Designing a minibinder against aspartate 1-decarboxylase

The binder covers a surface made mostly of strands and loops, with a short stretch of helix, where charged and polar side chains mingle with a few nonpolar ones. It belongs to aspartate 1-decarboxylase from an unclassified member of Candidatus Omnitrophota.

Target sequence: MLRMMCKSKIQKARITKTKLYYEGSIGVDKKILEASNIYPNEIVQVLNLNNGSRLETYVIEEEENSGEIALYGPAARMGQVGDVIIIISRAMVEAKEVQNLKTKVVYVDDNNKIITK

Starting minibinder, 92 residues: GKLSKEYVISLFFKKSKKAKEFVKSLSEEEFKGFAYILINYRNAKEIVESKDDFTENKRKILINILEDAEEEVKEKDKELYESLKKLREKLQ

Predicted structure:
């Protein structure tokens, strides 16, 4: 039996850009993607702390160390620049391996720079 | 109606001396842009009120908000666009 588990999450990233008339996605700084083990084209959940919205979209890569977190296309309707979000990546995990799963949590500051907690 | 600096201070920044000083430092043109983002961007108030005076982090967040607002209004309201731009230039 497979279970859908939180594989990783990015805690409290701040949206820096929205662009409604663009291919739907969420853009994320490459450094943050690498730290969170999230790949380009991976489907993620985006939870907005400021308005309570939830959406699923795929990830595209933004320039390394730019601090860019961008909502493109339909995702741009679900938040605005300055909003704080949580990004959750999921994996299908065999029930036997669930207790071995260690969720990776990446924390960032207000400029989306990775911080040590 | 009019949205004066004093009204904005009383409405949003009653308890923050640094936020009051920032609002008072704005030209009338800059203030129009500032009022727009306070009304339309839910995080603008919190960022201006933060404990740290206009740190690089706070300034960058406000600049991102202003760039977004400029794009939103550039073809709808030329006067507002210029007000937002002036405020962004003040922060850069």
């Amino acid at each position: 039996m497979l279970r859908m588990m939180c594989k990783s999450k990015i805690q409290k990233a701040r949206i820096t850009k929205t662009k409604l008339y663009y291919e739907g996605s969420i853009g994320v700084d490459k450094k943050i993607l690498e730290a969170s083990n999230i790949y380009p084209n991976e489907i993620v959940q985006v939870l907005n702390l400021n308005n309570g919205s939830r959406l699923e979209t795929y990830v595209i890569e933004e320039e390394e160390n730019s601090g860019e977190i961008a909502l493109y296309g339909p995702a741009a309707r679900m938040g605005q620049v300055g909003d704080v979000i949580i990004i959750i990546s999921r994996a299908m995990v065999e029930a036997k391996e669930v207790q071995n799963l260690k969720t990776k949590v990446v924390y960032v500051d207000d400029n989306n720079k990775i911080i040590t907690k | 109606g009019k949205l004066s600096k004093e009204y904005v201070i009383s409405l949003f920044f009653k308890k923050s001396k640094k936020a009051k000083e920032f609002v008072k430092s704005l030209s009338e043109e800059e203030f129009k842009g500032f009022a727009y983002i306070l009304i339309n961007y839910r995080n603008a108030k919190e960022i201006v009120e933060s404990k740290d005076d206009f740190t690089e982090n706070k300034r960058k967040i406000l600049i991102n908000i202003l760039e977004d607002a400029e794009e939103e209004v550039k073809e709808k309201d030329k006067e507002l666009y210029e007000s937002l731009k002036k405020l962004r230039e003040k922060l850069q």

All structures and binding effects here are computed, not measured. Each mutant is built from and compared with the parent sequence, meaning the best design so far.

Does the N40H+Y41F mutant lose or gain predicted affinity relative to the starting design?

Result: It loses affinity. Binder Asn40 in helix 3 hydrogen-bonds through its backbone to target Gln80, while binder Tyr41 in the following loop grazes target Gln80 and Val81. The mutant cannot be placed reliably on the target, so the cause is unclear.

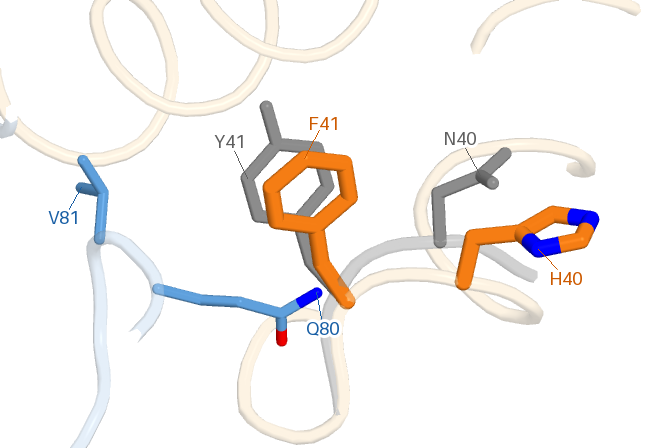
N40H+Y41F near target Gln80 and Val81, with old side chains gray, new ones orange and target residues blue. These views use one predicted model apiece and draw its polar contacts as dashes; some don't hold up in repeat predictions, and the text doesn't count them.

Does R42M+I65V weaken or strengthen the modelled association with the target?

Result: It weakens it greatly, leaving no dependable binding mode. Binder loop residue Arg42 hydrogen-bonds to target Gln80 and forms a salt bridge with target Asp83, which methionine cannot reproduce. Binder Ile65 in helix 5 rests on target Val81 and Gly82, and valine offers less surface. Either substitution could be responsible.

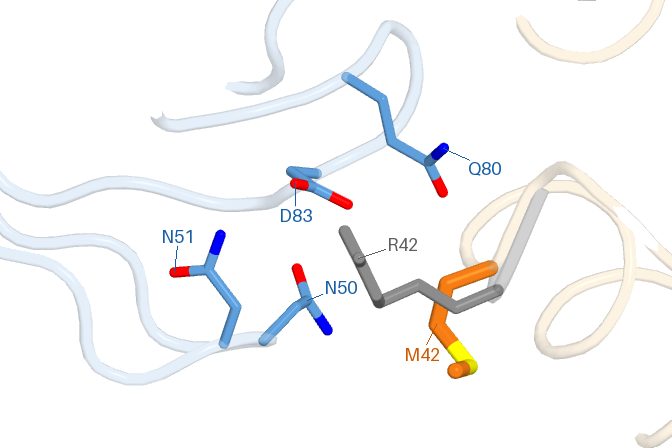
R42M laid onto the earlier design's pose, with target Asn50, Gln80 and Asp83.

Is F54S+N57F neutral as far as predicted binding goes?

Result: No, it is beneficial, and this becomes the parent sequence. In helix 5, binder Asn57 hydrogen-bonds to target Asn111, whereas Phe57 spreads across target Thr16, Gly67, Asn111 and Asn112. The binder shifts, and its Lys60 gains a salt bridge to target Glu68. The broad ring plausibly matters more than binder loop residue Ser54, which only brushes target Asn111, but neither is tested alone.

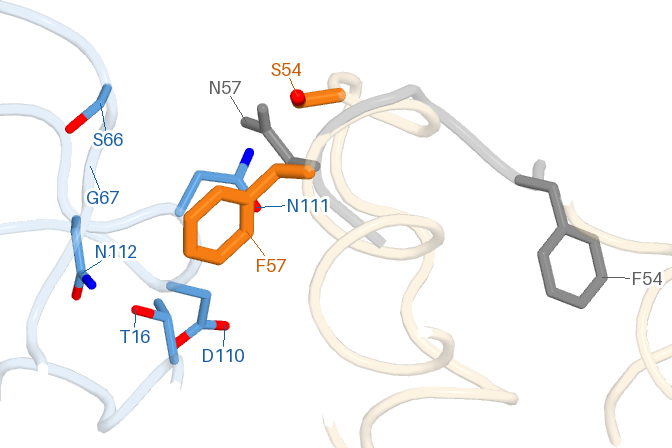
F54S+N57F, the old binder laid onto the new pose, with target Thr16, Gly67, Asn111 and Asn112.

Can you tell whether R42K+K60E loses or gains predicted affinity?

Result: It loses a great deal, and no convincing complex emerges. Lysine keeps the charge of binder Arg42 but lacks its branched hydrogen-bonding group for target Gln80 and Asp83. Replacing binder Lys60 in helix 5 with glutamate reverses the charge facing target Glu68. Both may hurt.

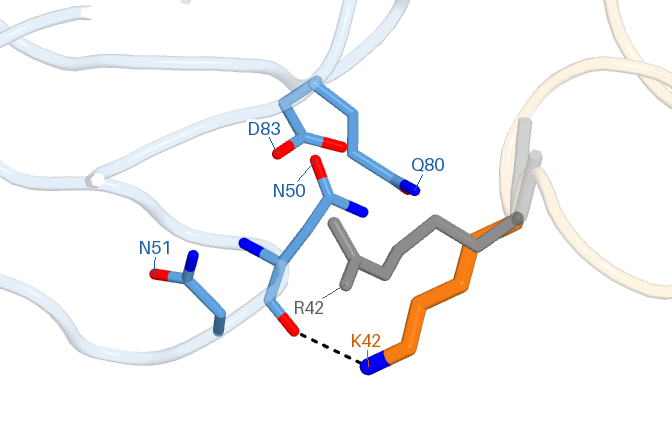
R42K with target Asn50, Gln80 and Asp83.

Does N43R weaken or strengthen the computed association?

Result: It weakens it sharply. Binder Asn43 in helix 4 hydrogen-bonds to target Asn50, Asp83 and the backbone of Gly82. With arginine the binder's placement becomes uncertain, probably because so long a side chain cannot fit this close polar network.

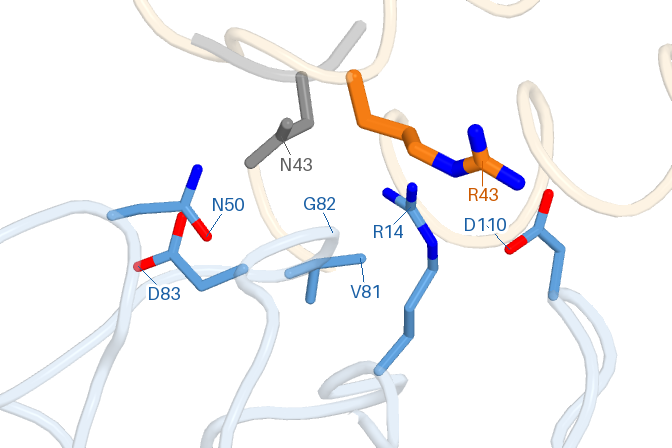
N43R with target Arg14, Asn50, Gly82 and Asp83.

Is D68P expected to be neutral for binding?

Result: No, it is highly detrimental, with no trustworthy pose. Binder Asp68 in helix 5 hydrogen-bonds to target Thr18. Proline lacks that polar side chain and, having no backbone amide hydrogen, may also distort the helix.

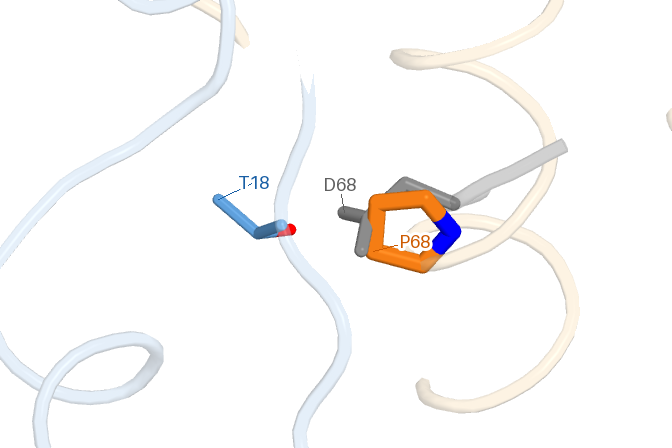
D68P beside target Thr18.

Does N43Q+S54Y lose or gain modelled affinity?

Result: It loses heavily, and its position on the target is unresolved. An extra methylene at binder position 43 may push the amide out of register with target Asn50 and Asp83. The bulky tyrosine at binder loop position 54 could contribute too.

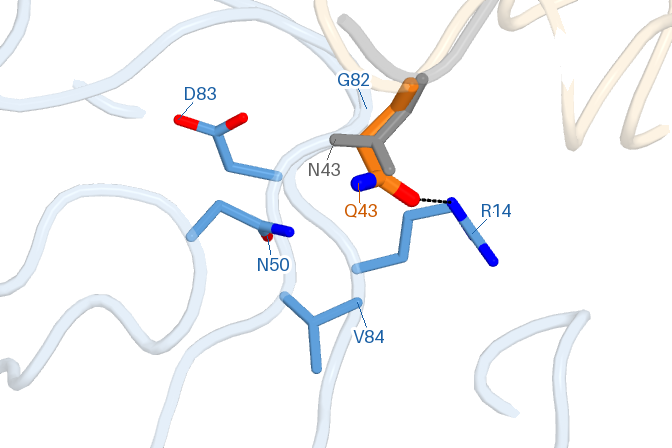
N43Q with target Asn50, Gly82 and Asp83.

Is Y41A+E46D predicted to weaken or strengthen the association?

Result: It weakens it severely, and no reliable complex is found. In the parent, binder Tyr41 lies against target Gln80, and binder Glu46 in helix 4 forms a salt bridge with target Arg14. Alanine removes the ring and aspartate shortens the acid's reach, so both contacts may suffer.

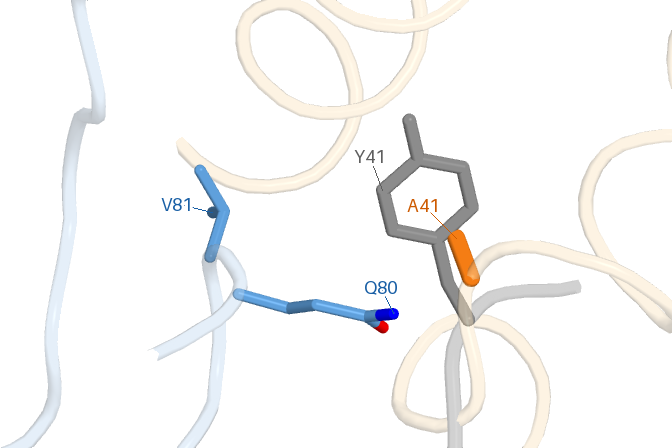
Y41A near target Gln80 and Val81.

Is N40Q+D52A neutral for computed binding?

Result: Yes, roughly neutral, and the parent sequence stays. Binder Gln40 keeps the bond to target Gln80, as suits a contact made through the backbone. Binder loop residue Asp52 leans on target Asn111, while alanine hardly reaches it, apparently at little cost.

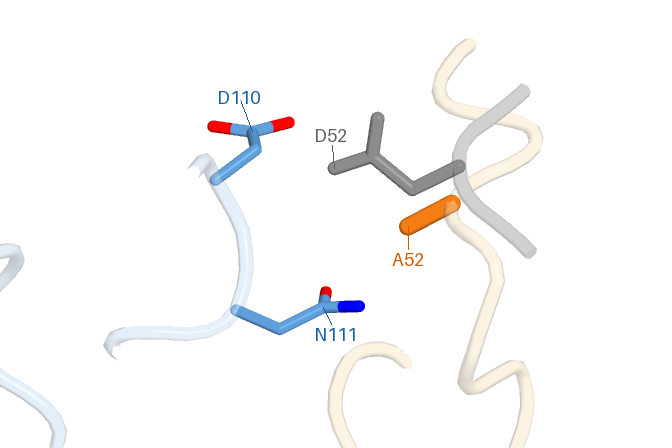
D52A near target Asp110 and Asn111.

Would you expect D52K+F57K to lose or gain affinity?

Result: It loses predicted affinity. Binder Lys52 makes no lasting contact. Binder Lys57 finds a salt bridge with target Asp109 but gives up the ring's packing on target Thr16, Gly67 and Asn112. The pose shifts and binder Lys60 loses its bridge to target Glu68, so the new charge pair seems a poor trade.

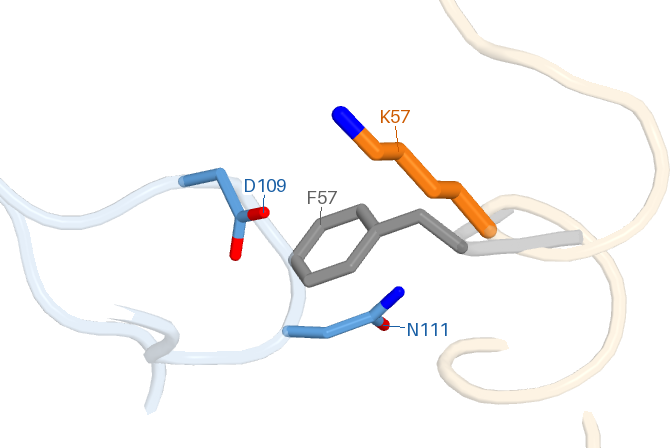
F57K, the old binder laid onto the new pose, with target Asp109 and Asn111.

Does I61L weaken or strengthen the modelled association?

Result: It strengthens it, and Leu61 joins the parent sequence. In helix 5, binder Ile61 rests on target Thr16, while leucine reaches target Val81 as well, perhaps because it branches farther from the backbone. Binder Glu71 also meets target Tyr21, and binder Glu72 pairs with target Arg77, although contacts with target Asn50 are lost.

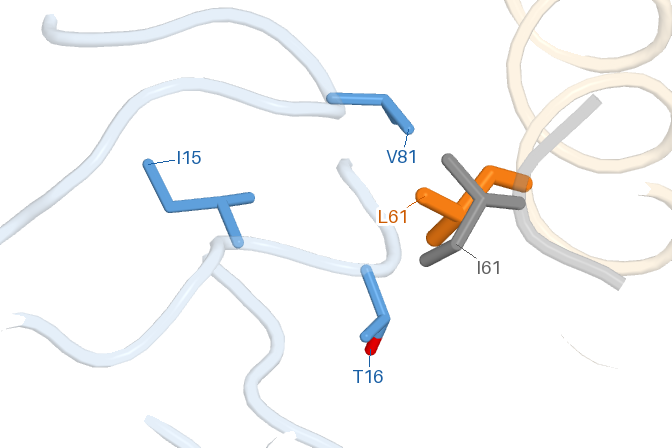
I61L with target Ile15, Thr16 and Val81.

Is Y41N+N43Q a neutral change for predicted binding?

Result: No, it is strongly detrimental. Binder Gln43 still touches target Gly82 but loses the hydrogen bonds to target Asp83 and the Val81 backbone. Binder Asn41 gains its own bond to that backbone, which apparently cannot compensate. The salt bridge to target Arg77 also disappears.

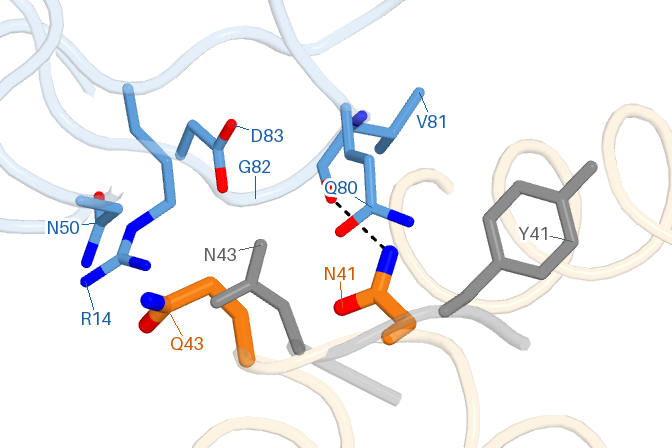
Y41N+N43Q with target Gln80, Val81, Gly82 and Asp83.

Does E56K+D68Q lose or gain computed affinity relative to the parent sequence?

Result: It gains affinity, and both helix 5 substitutions are carried forward. Where binder Asp68 hydrogen-bonds to target Thr18, Gln68 nestles against target Thr18 and Val81 and bonds to the backbone of Gly79 and Val81. Unlike aspartate, its amide can both donate and accept hydrogen bonds. That is a plausible explanation, though binder position 56, without stable target contact before or after, could act indirectly.

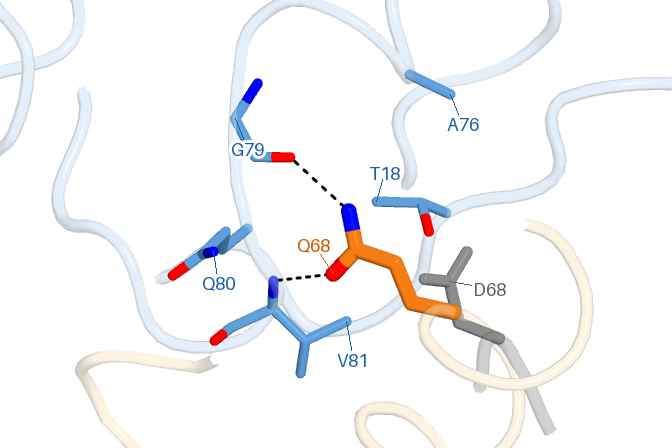
D68Q with target Thr18, Gly79 and Val81.

Does E72T weaken or strengthen the predicted association?

Result: It does neither appreciably, so the parent is kept. Binder Glu72 in helix 5 forms a salt bridge with target Arg77, and threonine makes no persistent contact. The bridge appears to add little, as is common when charges could instead be solvated by water.

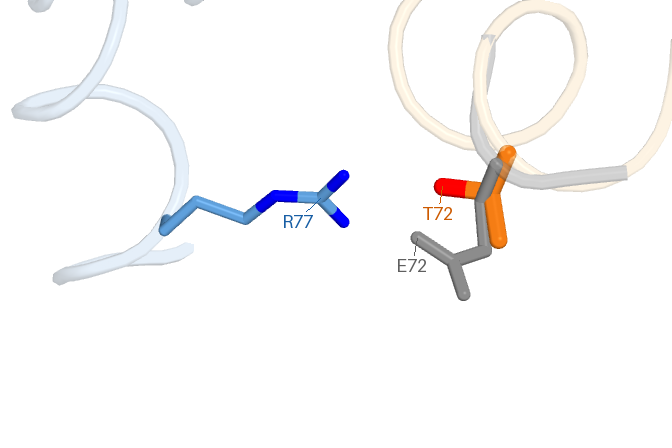
E72T near target Arg77.

Is E71D neutral as far as modelled binding goes?

Result: Yes, about neutral, and it is not adopted. Either acid at this binder helix 5 position hydrogen-bonds to the backbone of target Leu20. The shorter one trades packing on target Lys19 for Tyr21, seemingly an even exchange.

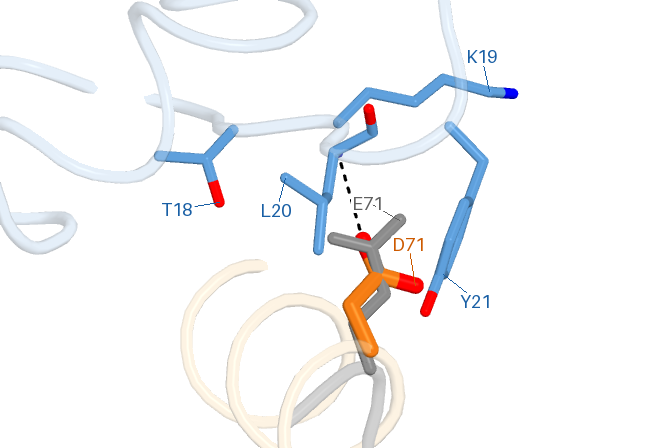
E71D with target Lys19, Leu20 and Tyr21.

Can you tell whether L61A+Q68R loses or gains predicted affinity?

Result: It loses affinity. Binder Ala61 leaves target Thr16 and only skims Val81. Binder Arg68 hydrogen-bonds to target Thr18 and Ala76, but abandons the target backbone at Gly79 and Val81 and brings positive charge near target Arg77. Lost packing and repulsion may both count.

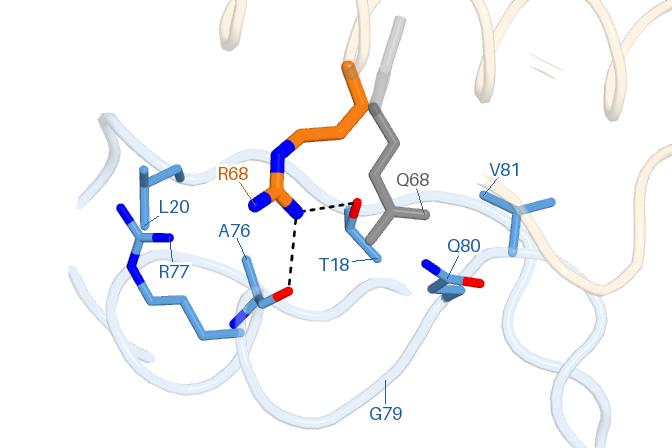
Q68R with target Thr18, Ala76, Arg77, Gly79 and Val81.

Does A44V+S54L weaken or strengthen the computed association?

Result: It weakens it greatly. In this parent, binder Ser54 hydrogen-bonds to target Asn111, and leucine loses that contact. Binder position 44 in helix 4 has no stable target contact either way, yet the neighbouring binder residues Asn40, Tyr41 and Arg42 each lose an interaction. Valine may disturb that segment, though the substitutions cannot be separated.

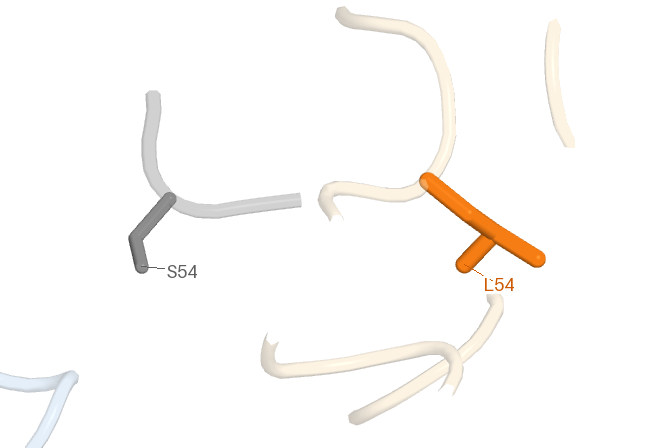
S54L, the old binder laid onto the new pose, with no target residue near enough to draw.

Is Y41Q expected to be neutral for binding?

Result: No, it is detrimental. Binder Tyr41 presses against target Gln80, whereas glutamine only grazes Gln80 and Val81. Binder Arg42 also loses its packing on target Asn50, suggesting that the ring helps to seat this loop.

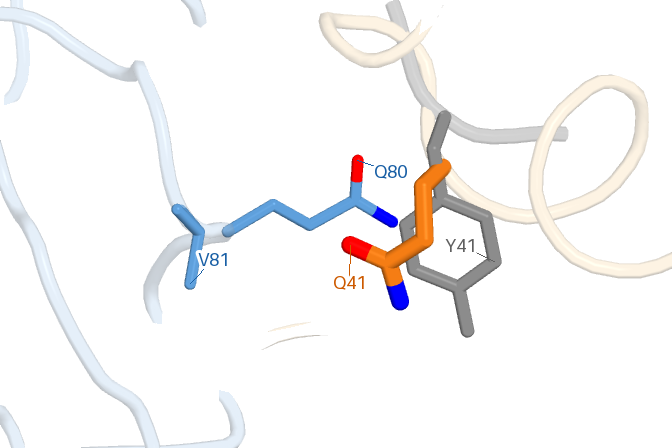
Y41Q near target Gln80 and Val81.

Does E46D+I65F lose or gain modelled affinity?

Result: It loses a great deal. Binder Asp46 no longer forms the salt bridge to target Arg14, presumably being too short. Binder Phe65 touches target Val81 as isoleucine does, so its bulk finds no new partner. Salt bridges to target Asp110 and Arg77 vanish too, and either substitution may be the cause.

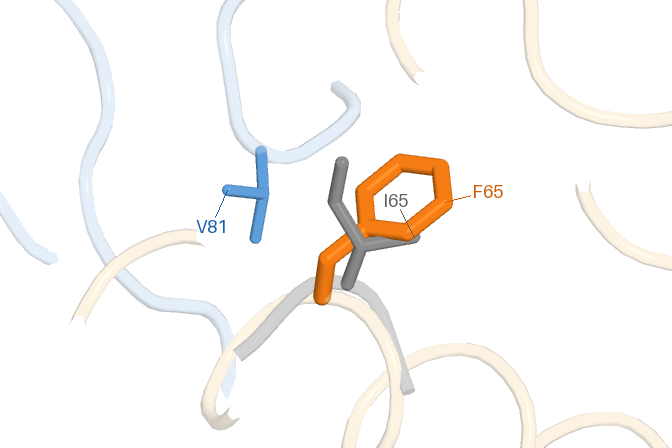
I65F beside target Val81.

The best design overall is the E56K+D68Q mutant, which carries F54S+E56K+N57F+I61L+D68Q relative to the start. It is predicted to bind far better than the starting design, and its interface is modelled with confidence.

Final sequence: GKLSKEYVISLFFKKSKKAKEFVKSLSEEEFKGFAYILINYRNAKEIVESKDDSTKFKRKLLINILEQAEEEVKEKDKELYESLKKLREKLQ

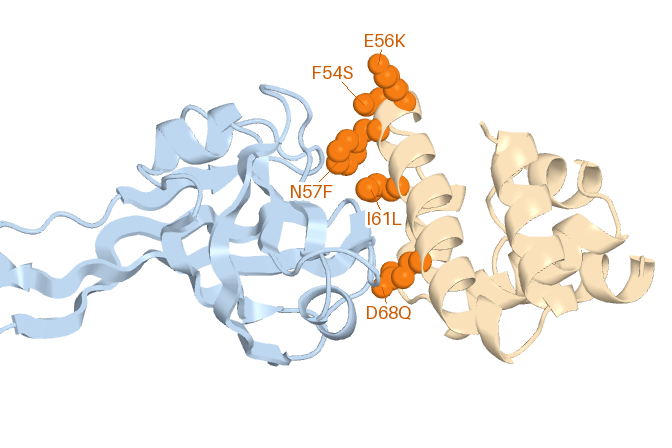
The final complex, target pale blue and binder pale orange, with side chains that differ from the start as orange spheres.

The predictions favor a binder with a precise polar fit to the target stretch from Gln80 to Asp83. On the binder, that means an aromatic Tyr41 against target Gln80, Arg42 pairing with target Asp83, and the short amide of Asn43 bonding to Asp83 and the nearby target backbone. Single substitutions support Tyr41 and Asn43. The case for binder Arg42, and for the long acid Glu46 facing target Arg14, rests on paired substitutions.

Along binder helix 5, the predictions favor nonpolar packing: Phe57 over target Thr16 and Asn111, Leu61 across target Thr16 and Val81, and Ile65 on target Val81. Around these, the binder does best with a small polar Ser54, a positive Lys60 opposite target Glu68, and a neutral Gln68 amide reaching the target backbone. Of the gains, only that from Leu61 is isolated.

The changes to avoid, by these predictions, are lengthening binder residue 43, removing the ring at 41 and putting proline at 68, and probably also shortening 46 or 61, enlarging 54, reversing the charge at 60 or placing positive charge at 57 or 68. Binder positions 71 and 72 appear more forgiving, so even a modelled salt bridge need not be an important one.